Variants of a nanobody designed against the toxin RelE

The starting design was a 118-residue nanobody (VHH), modelled with its three complementarity-determining regions (CDRs) and part of its framework lying against strands and nearby loops of the bacterial addiction module toxin RelE. All structures and outcomes described here were computed, and none was tested experimentally.

Target sequence: MVGAVEYKASVASDLRRLERRAALRVLATIERALGTRGRQGEALGGEFAGLYRLRAGDYRVIYARTDRGYLVLRIAHRGEVYRDAPRRPG

Starting nanobody: EVQLVESGGGLVQPGGSLTLSCAASGSISSSSIMAWYRQAPGKKRELVAGIYTERLKAYADSVKGRFTISRDNAKNSVYLQMNSLRAEDTAVYYCAVTSGGSFPFDHWGQGTLVTVSS

Structure prediction before any mutation:
């Protein structure tokens, strides 16, 4: 049994910003990597602790593990994926 | 502007329970992600639990089966039920939220201290 791959609603907008061929290839990479038993992403640290990154060519997929599988949080070009850094606590 | 206020921290004995609450003062989209992080003295901040929907939750391995995250969108609130507390759960706990489509978390609370000690 493989875990479900779910997408945060805002990811629809992320995909629309990509060229169509790129979006289809990123989706295929996500399903191949996350739709199987193995995961292929890297754990993130620091202000992104608890999240993971999957590489799809020049694009990056940020996701979380959930009780039911995976939740994709953002898809963007590698140079843009971290642009909105969070505020630091205190 | 969204402001987050945590409550429910305190001193508790090992094996005890606490419920943390986090209320948002502004509008929070139903598509936002809400989470609890914690940081113990001298340690890196770590994700404890996250929630997108009641069916899409994530937990750190160290808290699975003991902690439960939930949200109440009508009250703009997220909760963390902590059971079977251990000394290593001692930390300042922070509520975090994404504001709309922002990534990663862009609003954080001030933190609430949980101390688990005999």
């Amino acid at each position: 049994m493989v875990g479900a791959v779910e997408y945060k609603a805002s990811v629809a907008s992320d995909l629309r910003r990509l060229e169509r061929r790129a979006a289809l290839r990123v989706l295929a990479t996500i399903e191949r990597a996350l739709g199987t038993r193995g995961r292929q992403g890297e754990a993130l640290g620091g202000e992104f602790a608890g999240l993971y990154r999957l590489r799809a060519g020049d694009y990056r997929v940020i996701y979380a593990r959930t009780d039911r599988g995976y939740l994709v949080l953002r898809i963007a070009h590698r140079g843009e994926v971290y642009r909105d850094a969070p505020r630091r606590p205190g | 502007e969204v402001q987050l206020v945590e409550s429910g921290g305190g001193l508790v004995q090992p094996g005890g329970s606490l419920t943390l609450s986090c209320a948002a003062s502004g509008s929070i989209s139903s598509s936002s992600i809400m989470a609890w992080y914690r940081q113990a003295p001298g340690k890196k901040r770590e994700l404890v639990a996250g929630i997108y929907t009641e069916r899409l939750k994530a937990y750190a391995d160290s808290v699975k089966g003991r902690f439960t995250i939930s949200r109440d969108n009508a009250k703009n609130s997220v909760y963390l039920q902590m059971n079977s507390l251990r000394a290593e759960d001692t930390a300042v706990y922070y509520c975090a939220v994404t504001s709309g489509g922002s990534f990663p978390f862009d609003h954080w609370g001030q933190g609430t201290l949980v101390t688990v000690s005999s």

Residues were numbered sequentially along each chain, without an antibody numbering scheme. In CDR1, Ile33 rested on target Lys8 and Leu73. In CDR2, Tyr52 lay against target Lys8 and Leu71 and hydrogen-bonded to the backbone of target Ala9, Leu56 touched target Glu6, and the backbones of Arg55 and Lys57 bonded to target Arg68 and Asp67, respectively. Framework residues Tyr37 and Leu47 met the target loop at Ala49 and Gly50. In CDR3, Phe103 sat among target Phe48, Leu51, Ile62 and Arg74, and Pro104 also touched target Phe48. Each mutant was made from and compared with the best design so far, called the reference.

(1) K57H left predicted affinity about the same, and the starting design remained the reference. His57 kept the lysine's backbone-to-backbone hydrogen bond with target Asp67 and added further hydrogen bonding and packing with that residue. The backbone pairing, which either residue could supply, may have mattered more than the side chain.

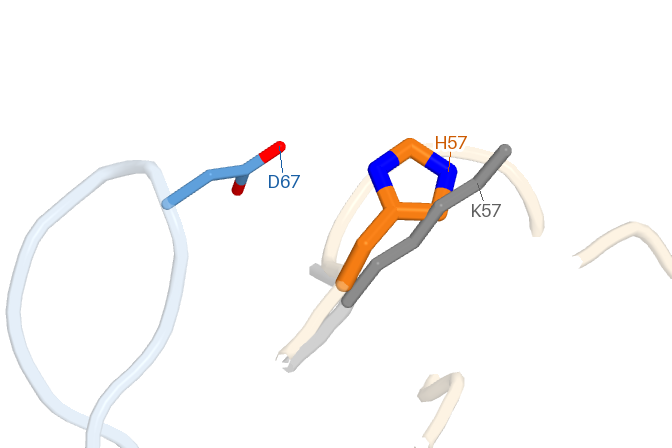
The K57H edit beside target Asp67, with the old side chain in gray, the new one in orange and the target in blue. Here and below, any dashes link polar atoms that lie close in one sampled model; only those that persist from model to model count as bonds in the text.

(2) G101D/F103P raised predicted affinity and became the reference. Gly101 had only grazed target Lys8 and Ser10, whereas Asp101 made a backbone hydrogen bond to the former and rested against the latter. Pro103 kept the phenylalanine's contacts with target Phe48 and Leu51, exchanged Ile62 for Leu73, and formed a backbone hydrogen bond to target Arg74. Between the edits, binder Ser102 engaged target Leu73 and Arg74. Proline may have held CDR3 in a suitable shape, but the contributions of the two edits were not separated.

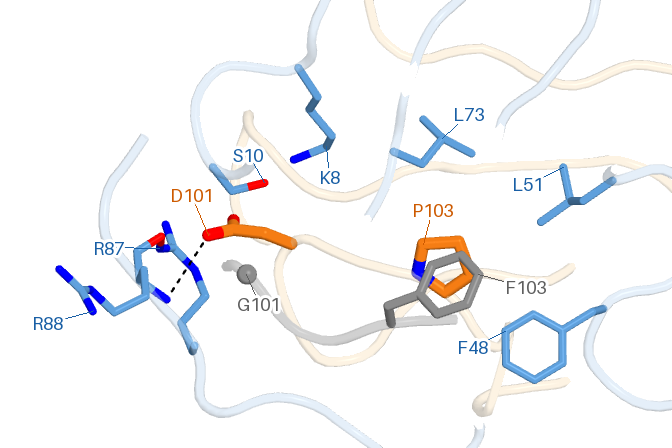
G101D/F103P with target Lys8, Ser10, Phe48, Leu51 and Leu73.

(3) Predicted affinity was lower with P104L, which was not kept. Pro104 had touched target Glu47 and Phe48, and the leucine retained only Phe48. Binder Ser31 and Asp101 lost their backbone hydrogen bonds to target Lys8, although Gly100 gained one. The leucine apparently gave up proline's rigidity without reaching any new surface.

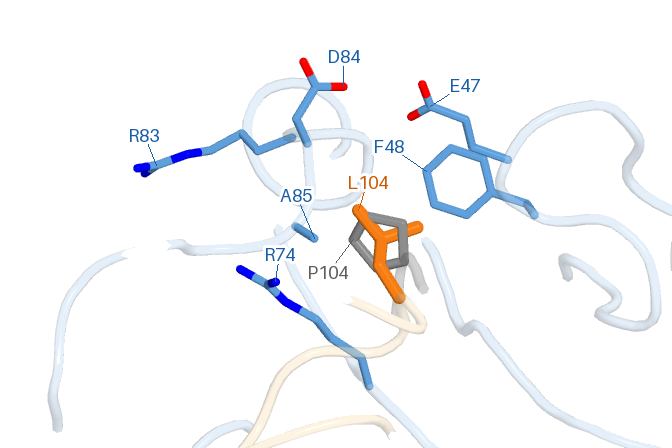
P104L with target Glu47, Phe48, Arg74 and Asp84.

(4) The double mutant S31N/L56N matched the reference in predicted affinity and was set aside. Asn31 made the same backbone hydrogen bond to target Lys8 as the serine had. Asn56 preserved the leucine's contact with target Leu71 and added a hydrogen bond to target Glu6. Binder Ser102 and Phe105 lost hydrogen bonds to the target backbone.

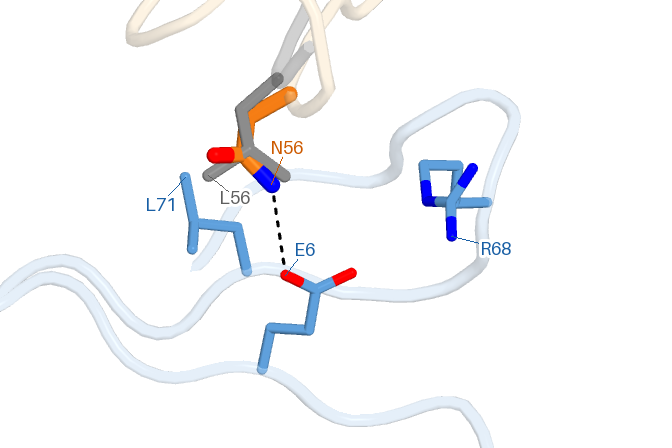
L56N with target Glu6, Arg68 and Leu71.

(5) L56H gave higher predicted affinity and was carried forward. Like leucine, His56 lay against target Leu71, but it also hydrogen-bonded to target Glu6. A ring with polar nitrogens plausibly suited a site between a hydrocarbon side chain and a carboxylate. Asn56 had made the same contacts in mutant 4, however, so contacts alone did not explain the advantage.

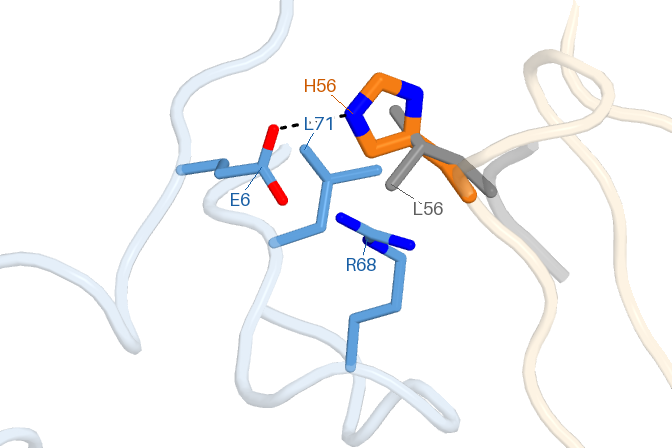
L56H with target Glu6, Arg68 and Leu71.

(6) R55A/P103W lowered predicted affinity sharply and was discarded. Ala55 removed a positive charge near target Arg68 and settled against that residue. Trp103 kept the proline's hydrophobic partners and added target Ile62 and Arg74, but lost its backbone hydrogen bond to the latter. Binder Asp101 and Ser102 also lost contacts. The bulky indole may have distorted CDR3, although neither edit was tried alone.

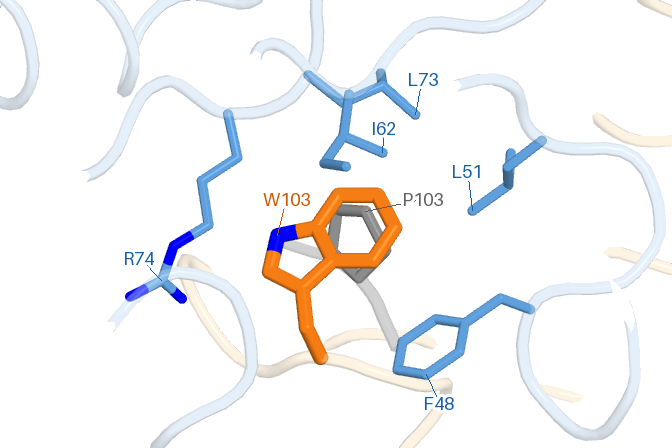
P103W among target Phe48, Leu51, Ile62, Leu73 and Arg74.

(7) With Y52E, predicted affinity was essentially unchanged, and the reference stood. Tyr52 had rested on target Lys8 and Leu71. Glu52 gave up the leucine but stayed against the lysine and formed a salt bridge with it, so a charge pair may have compensated for the lost hydrophobic contact.

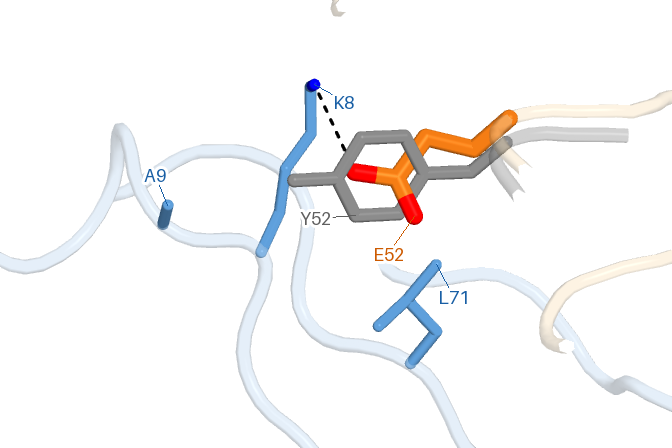
Y52E with target Lys8, Ala9 and Leu71.

(8) The I33Y mutant had lower predicted affinity and was not retained. Ile33 had touched target Lys8 and Leu73, whereas the tyrosine touched Leu71 and Leu73, and the nanobody moved on the target. Binder Ser31 and Asp101 lost their hydrogen bonds to target Lys8. The ring was probably too large for the space that isoleucine filled.

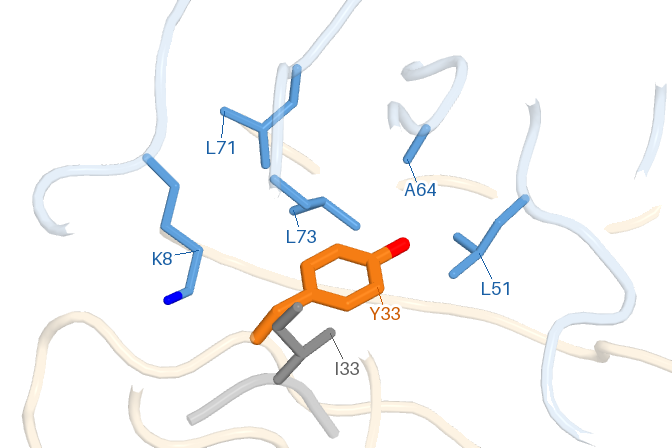
I33Y with target Lys8, Leu51, Ala64, Leu71 and Leu73.

(9) P103V reduced predicted affinity, so the proline stayed. In place of proline's packing with target Phe48, Leu51 and Leu73 and its backbone hydrogen bond to target Arg74, valine made only glancing contacts, and the nanobody changed position. Since both residues are small and nonpolar, the result suggested that proline's constraint on the backbone mattered.

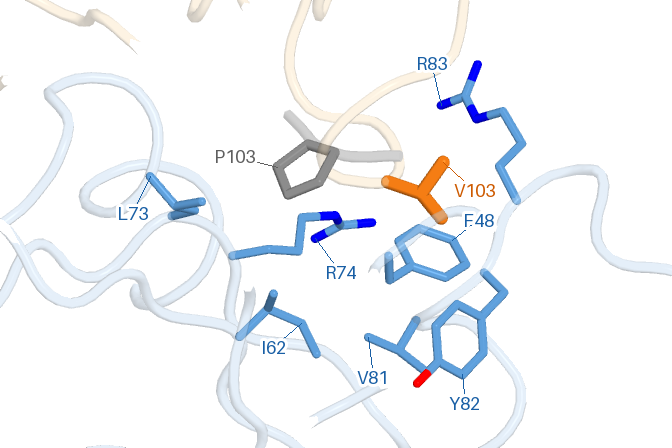
P103V with target Phe48, Leu73, Arg74, Val81 and Tyr82.

(10) Predicted affinity was far lower for I33F/Y52R, and both edits were dropped. Ile33 and Tyr52 had together covered target Lys8, Leu71 and Leu73, but the mutant could not be placed reliably, leaving its contacts unknown. Crowding by Phe33 and repulsion between Arg52 and target Lys8 were possible causes that could not be distinguished.

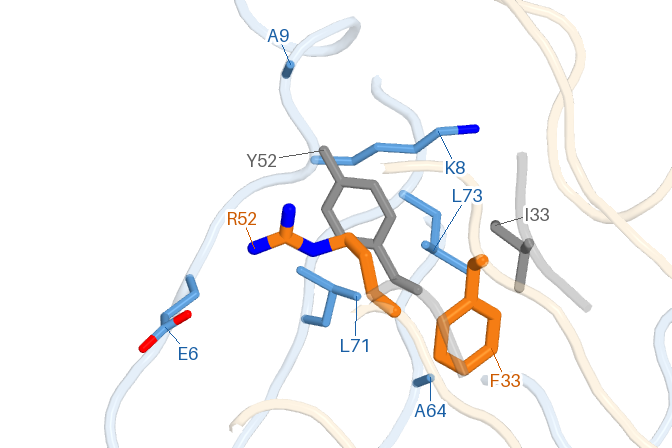
I33F/Y52R with target Glu6, Lys8, Leu71 and Leu73.

(11) I33P/Y52L fell below the reference in predicted affinity and was not kept. Pro33 retained the isoleucine's contact with target Lys8 but lost Leu73, while Leu52 retained the tyrosine's contact with target Leu71 but lost Lys8. The smaller side chains probably covered this patch less fully, though either edit could have caused the decline.

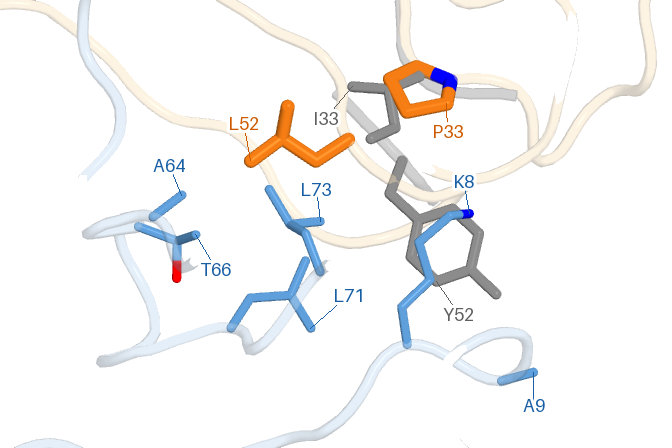
I33P/Y52L with target Lys8, Ala9, Leu71 and Leu73.

(12) P104Y gave much higher predicted affinity and became the reference. Pro104 had contacted target Glu47, Phe48 and Pro86. Tyr104 stayed on target Phe48, extended to Leu51, Tyr82, Asp84 and Ala85, and hydrogen-bonded to the backbone of target Val81. Its ring appeared to bridge the hydrophobic patch and the loop near the target's C-terminus, outweighing contacts lost by binder Asp101 and Ser102.

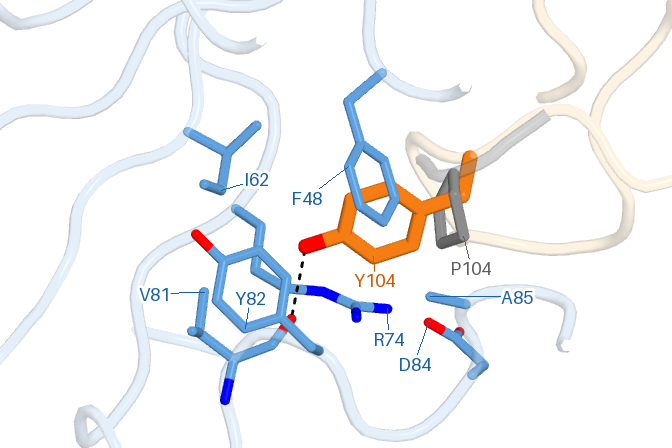
P104Y with target Phe48, Val81, Tyr82, Asp84 and Ala85.

(13) Y104F made little difference to predicted affinity, and tyrosine was retained. Phe104 still lay against target Phe48, Leu51, Tyr82 and Ala85, but lacked the contact with target Asp84 and the hydrogen bond to Val81. This pointed to the ring, more than the hydroxyl, as the source of tyrosine's benefit.

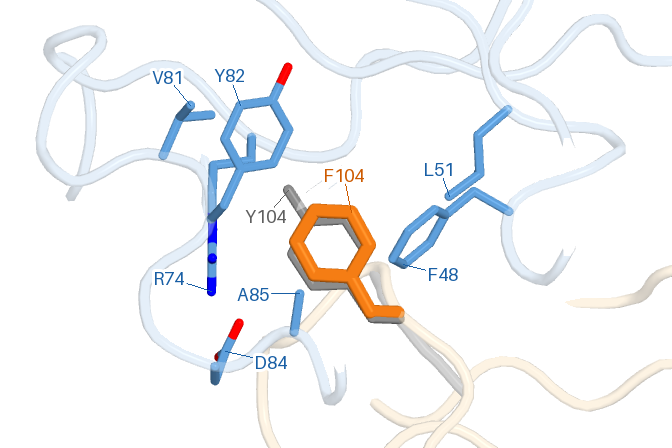
Y104F with target Phe48, Leu51, Val81, Tyr82 and Ala85.

(14) Predicted affinity held steady with D106E, which was not adopted. Aspartate and glutamate each only brushed target Pro86. Lengthening an acidic side chain at the rim of the interface brought no new interaction.

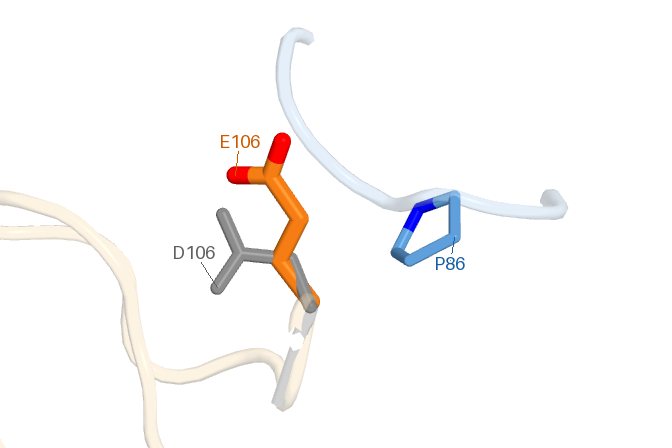
D106E beside target Pro86.

(15) K57H/D101N was about level with the reference in predicted affinity and did not replace it. His57 preserved the backbone pairing with target Asp67 and added hydrogen bonding there. Asn101 rested on target Ser10 as the aspartate had, suggesting that the negative charge was dispensable. Nearby, contact with target Lys8 passed from binder Ile33 and Tyr52 to Thr53.

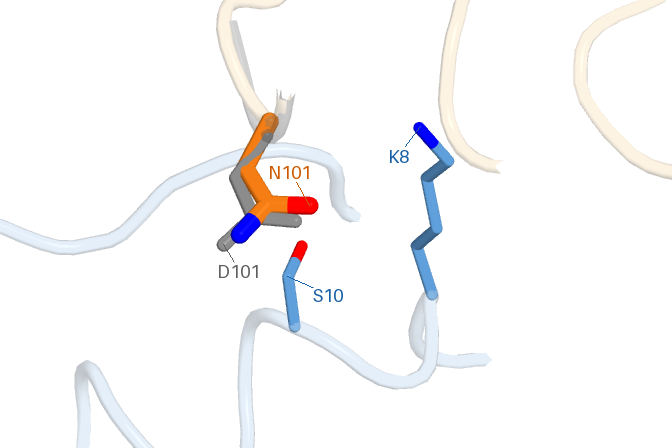
D101N with target Lys8 and Ser10.

(16) S102G/Y104A caused a large drop in predicted affinity and was discarded. Ser102 had been in only marginal contact with target Arg74 and Asp84, and Gly102 merely grazed the latter. Of the tyrosine's partners, Ala104 kept only target Phe48. Loss of the ring seemed the likelier cause, although glycine could also have loosened the loop.

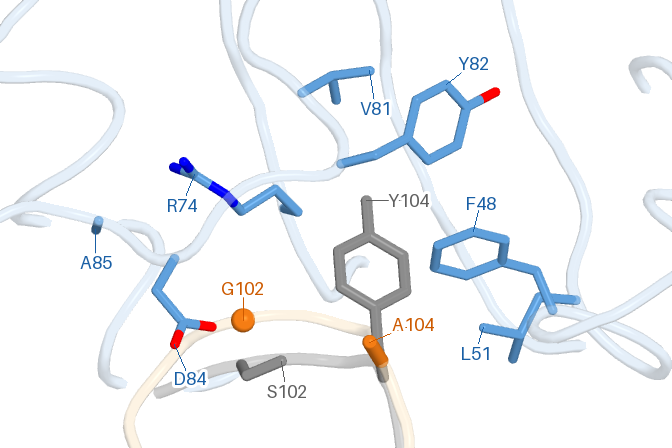
S102G/Y104A with target Phe48, Leu51, Arg74, Tyr82 and Asp84.

(17) Y104A alone left predicted affinity far lower, and the reference was unchanged. Ala104 reached target Phe48 but neither Leu51 nor the loop from Val81 to Ala85, and binder Pro103 lost contact with target Leu73. Truncating the tyrosine was therefore sufficient for a large loss, even with Ser102 intact.

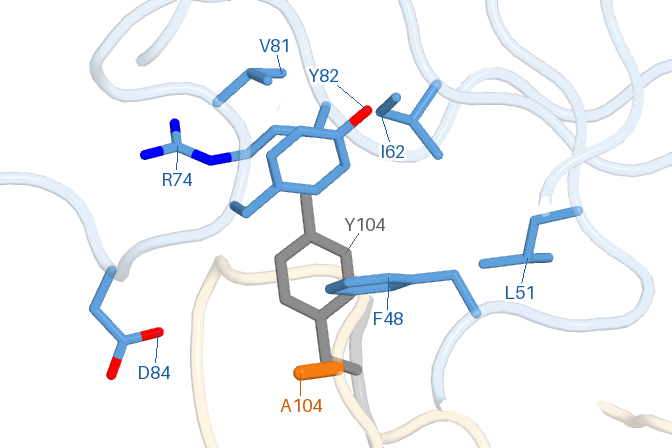
Y104A with target Phe48, Leu51, Val81, Tyr82 and Asp84.

(18) D106R produced no appreciable change in predicted affinity and was not carried forward. Whereas aspartate had skimmed target Pro86, arginine hydrogen-bonded to the backbone of target Asp84. Tolerance of either charge was consistent with an exposed position, where a new hydrogen bond would largely replace one to water.

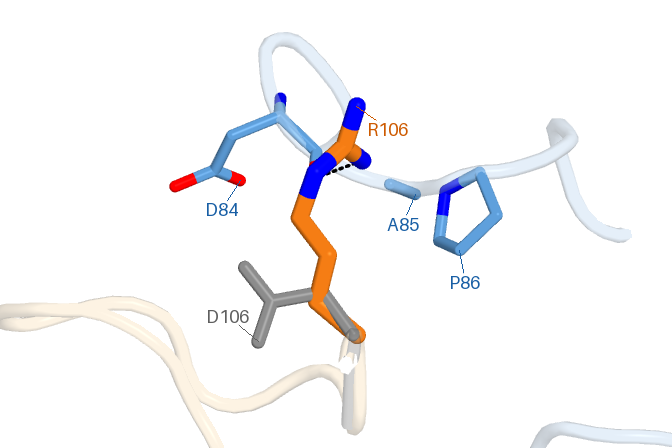
D106R with target Asp84, Ala85 and Pro86.

(19) The Y104N mutant had much lower predicted affinity and was rejected. Asn104 touched target Phe48 and hydrogen-bonded to the backbone of target Tyr82, but lost the tyrosine's broader packing. Binder Pro103 also parted from target Leu73. A small polar side chain evidently could not stand in for the ring, even when bonded to the same target loop.

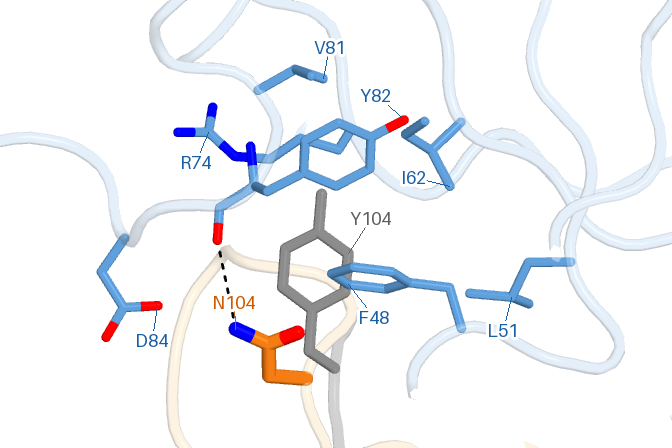
Y104N with target Phe48, Leu51, Val81, Tyr82 and Asp84.

The highest-ranked design was mutant 12, which carried L56H/G101D/F103P/P104Y. Its predicted affinity was far higher than that of the starting design, and its interface was modelled with confidence.

Final nanobody: EVQLVESGGGLVQPGGSLTLSCAASGSISSSSIMAWYRQAPGKKRELVAGIYTERHKAYADSVKGRFTISRDNAKNSVYLQMNSLRAEDTAVYYCAVTSGDSPYFDHWGQGTLVTVSS

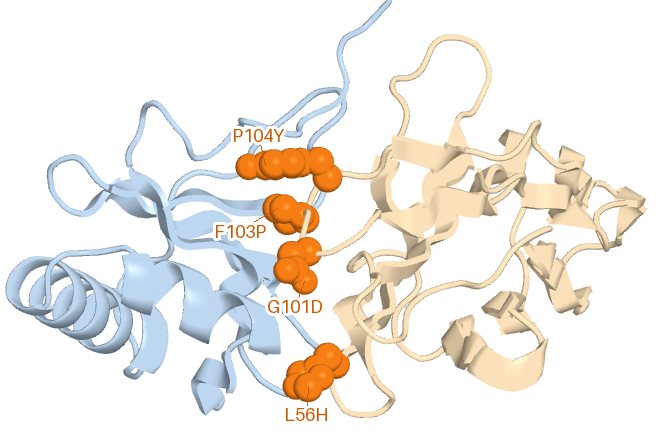
The whole final complex, with the target in pale blue, the binder in pale orange and the side chains that differ from the start as orange spheres.

Above all, the predictions favored an aromatic ring at binder position 104, either tyrosine or phenylalanine, spanning target Phe48, Leu51, Tyr82 and Ala85. Beside it they favored proline at 103, against target Ile62, Leu73 and Arg74, with aspartate or asparagine at 101 on target Ser10. Elsewhere on the binder they favored isoleucine at 33, between target Lys8 and Leu73; tyrosine or glutamate at 52, next to target Lys8; and histidine at 56, between target Glu6 and Leu71. Binder position 57, which paired through its backbone, and the peripheral position 106 tolerated the edits tried. The predictions argued against leucine, alanine or asparagine at 104, valine at 103 and tyrosine at 33. On the weaker evidence of paired edits, they also disfavored tryptophan at 103, phenylalanine or proline at 33, and arginine or leucine at 52.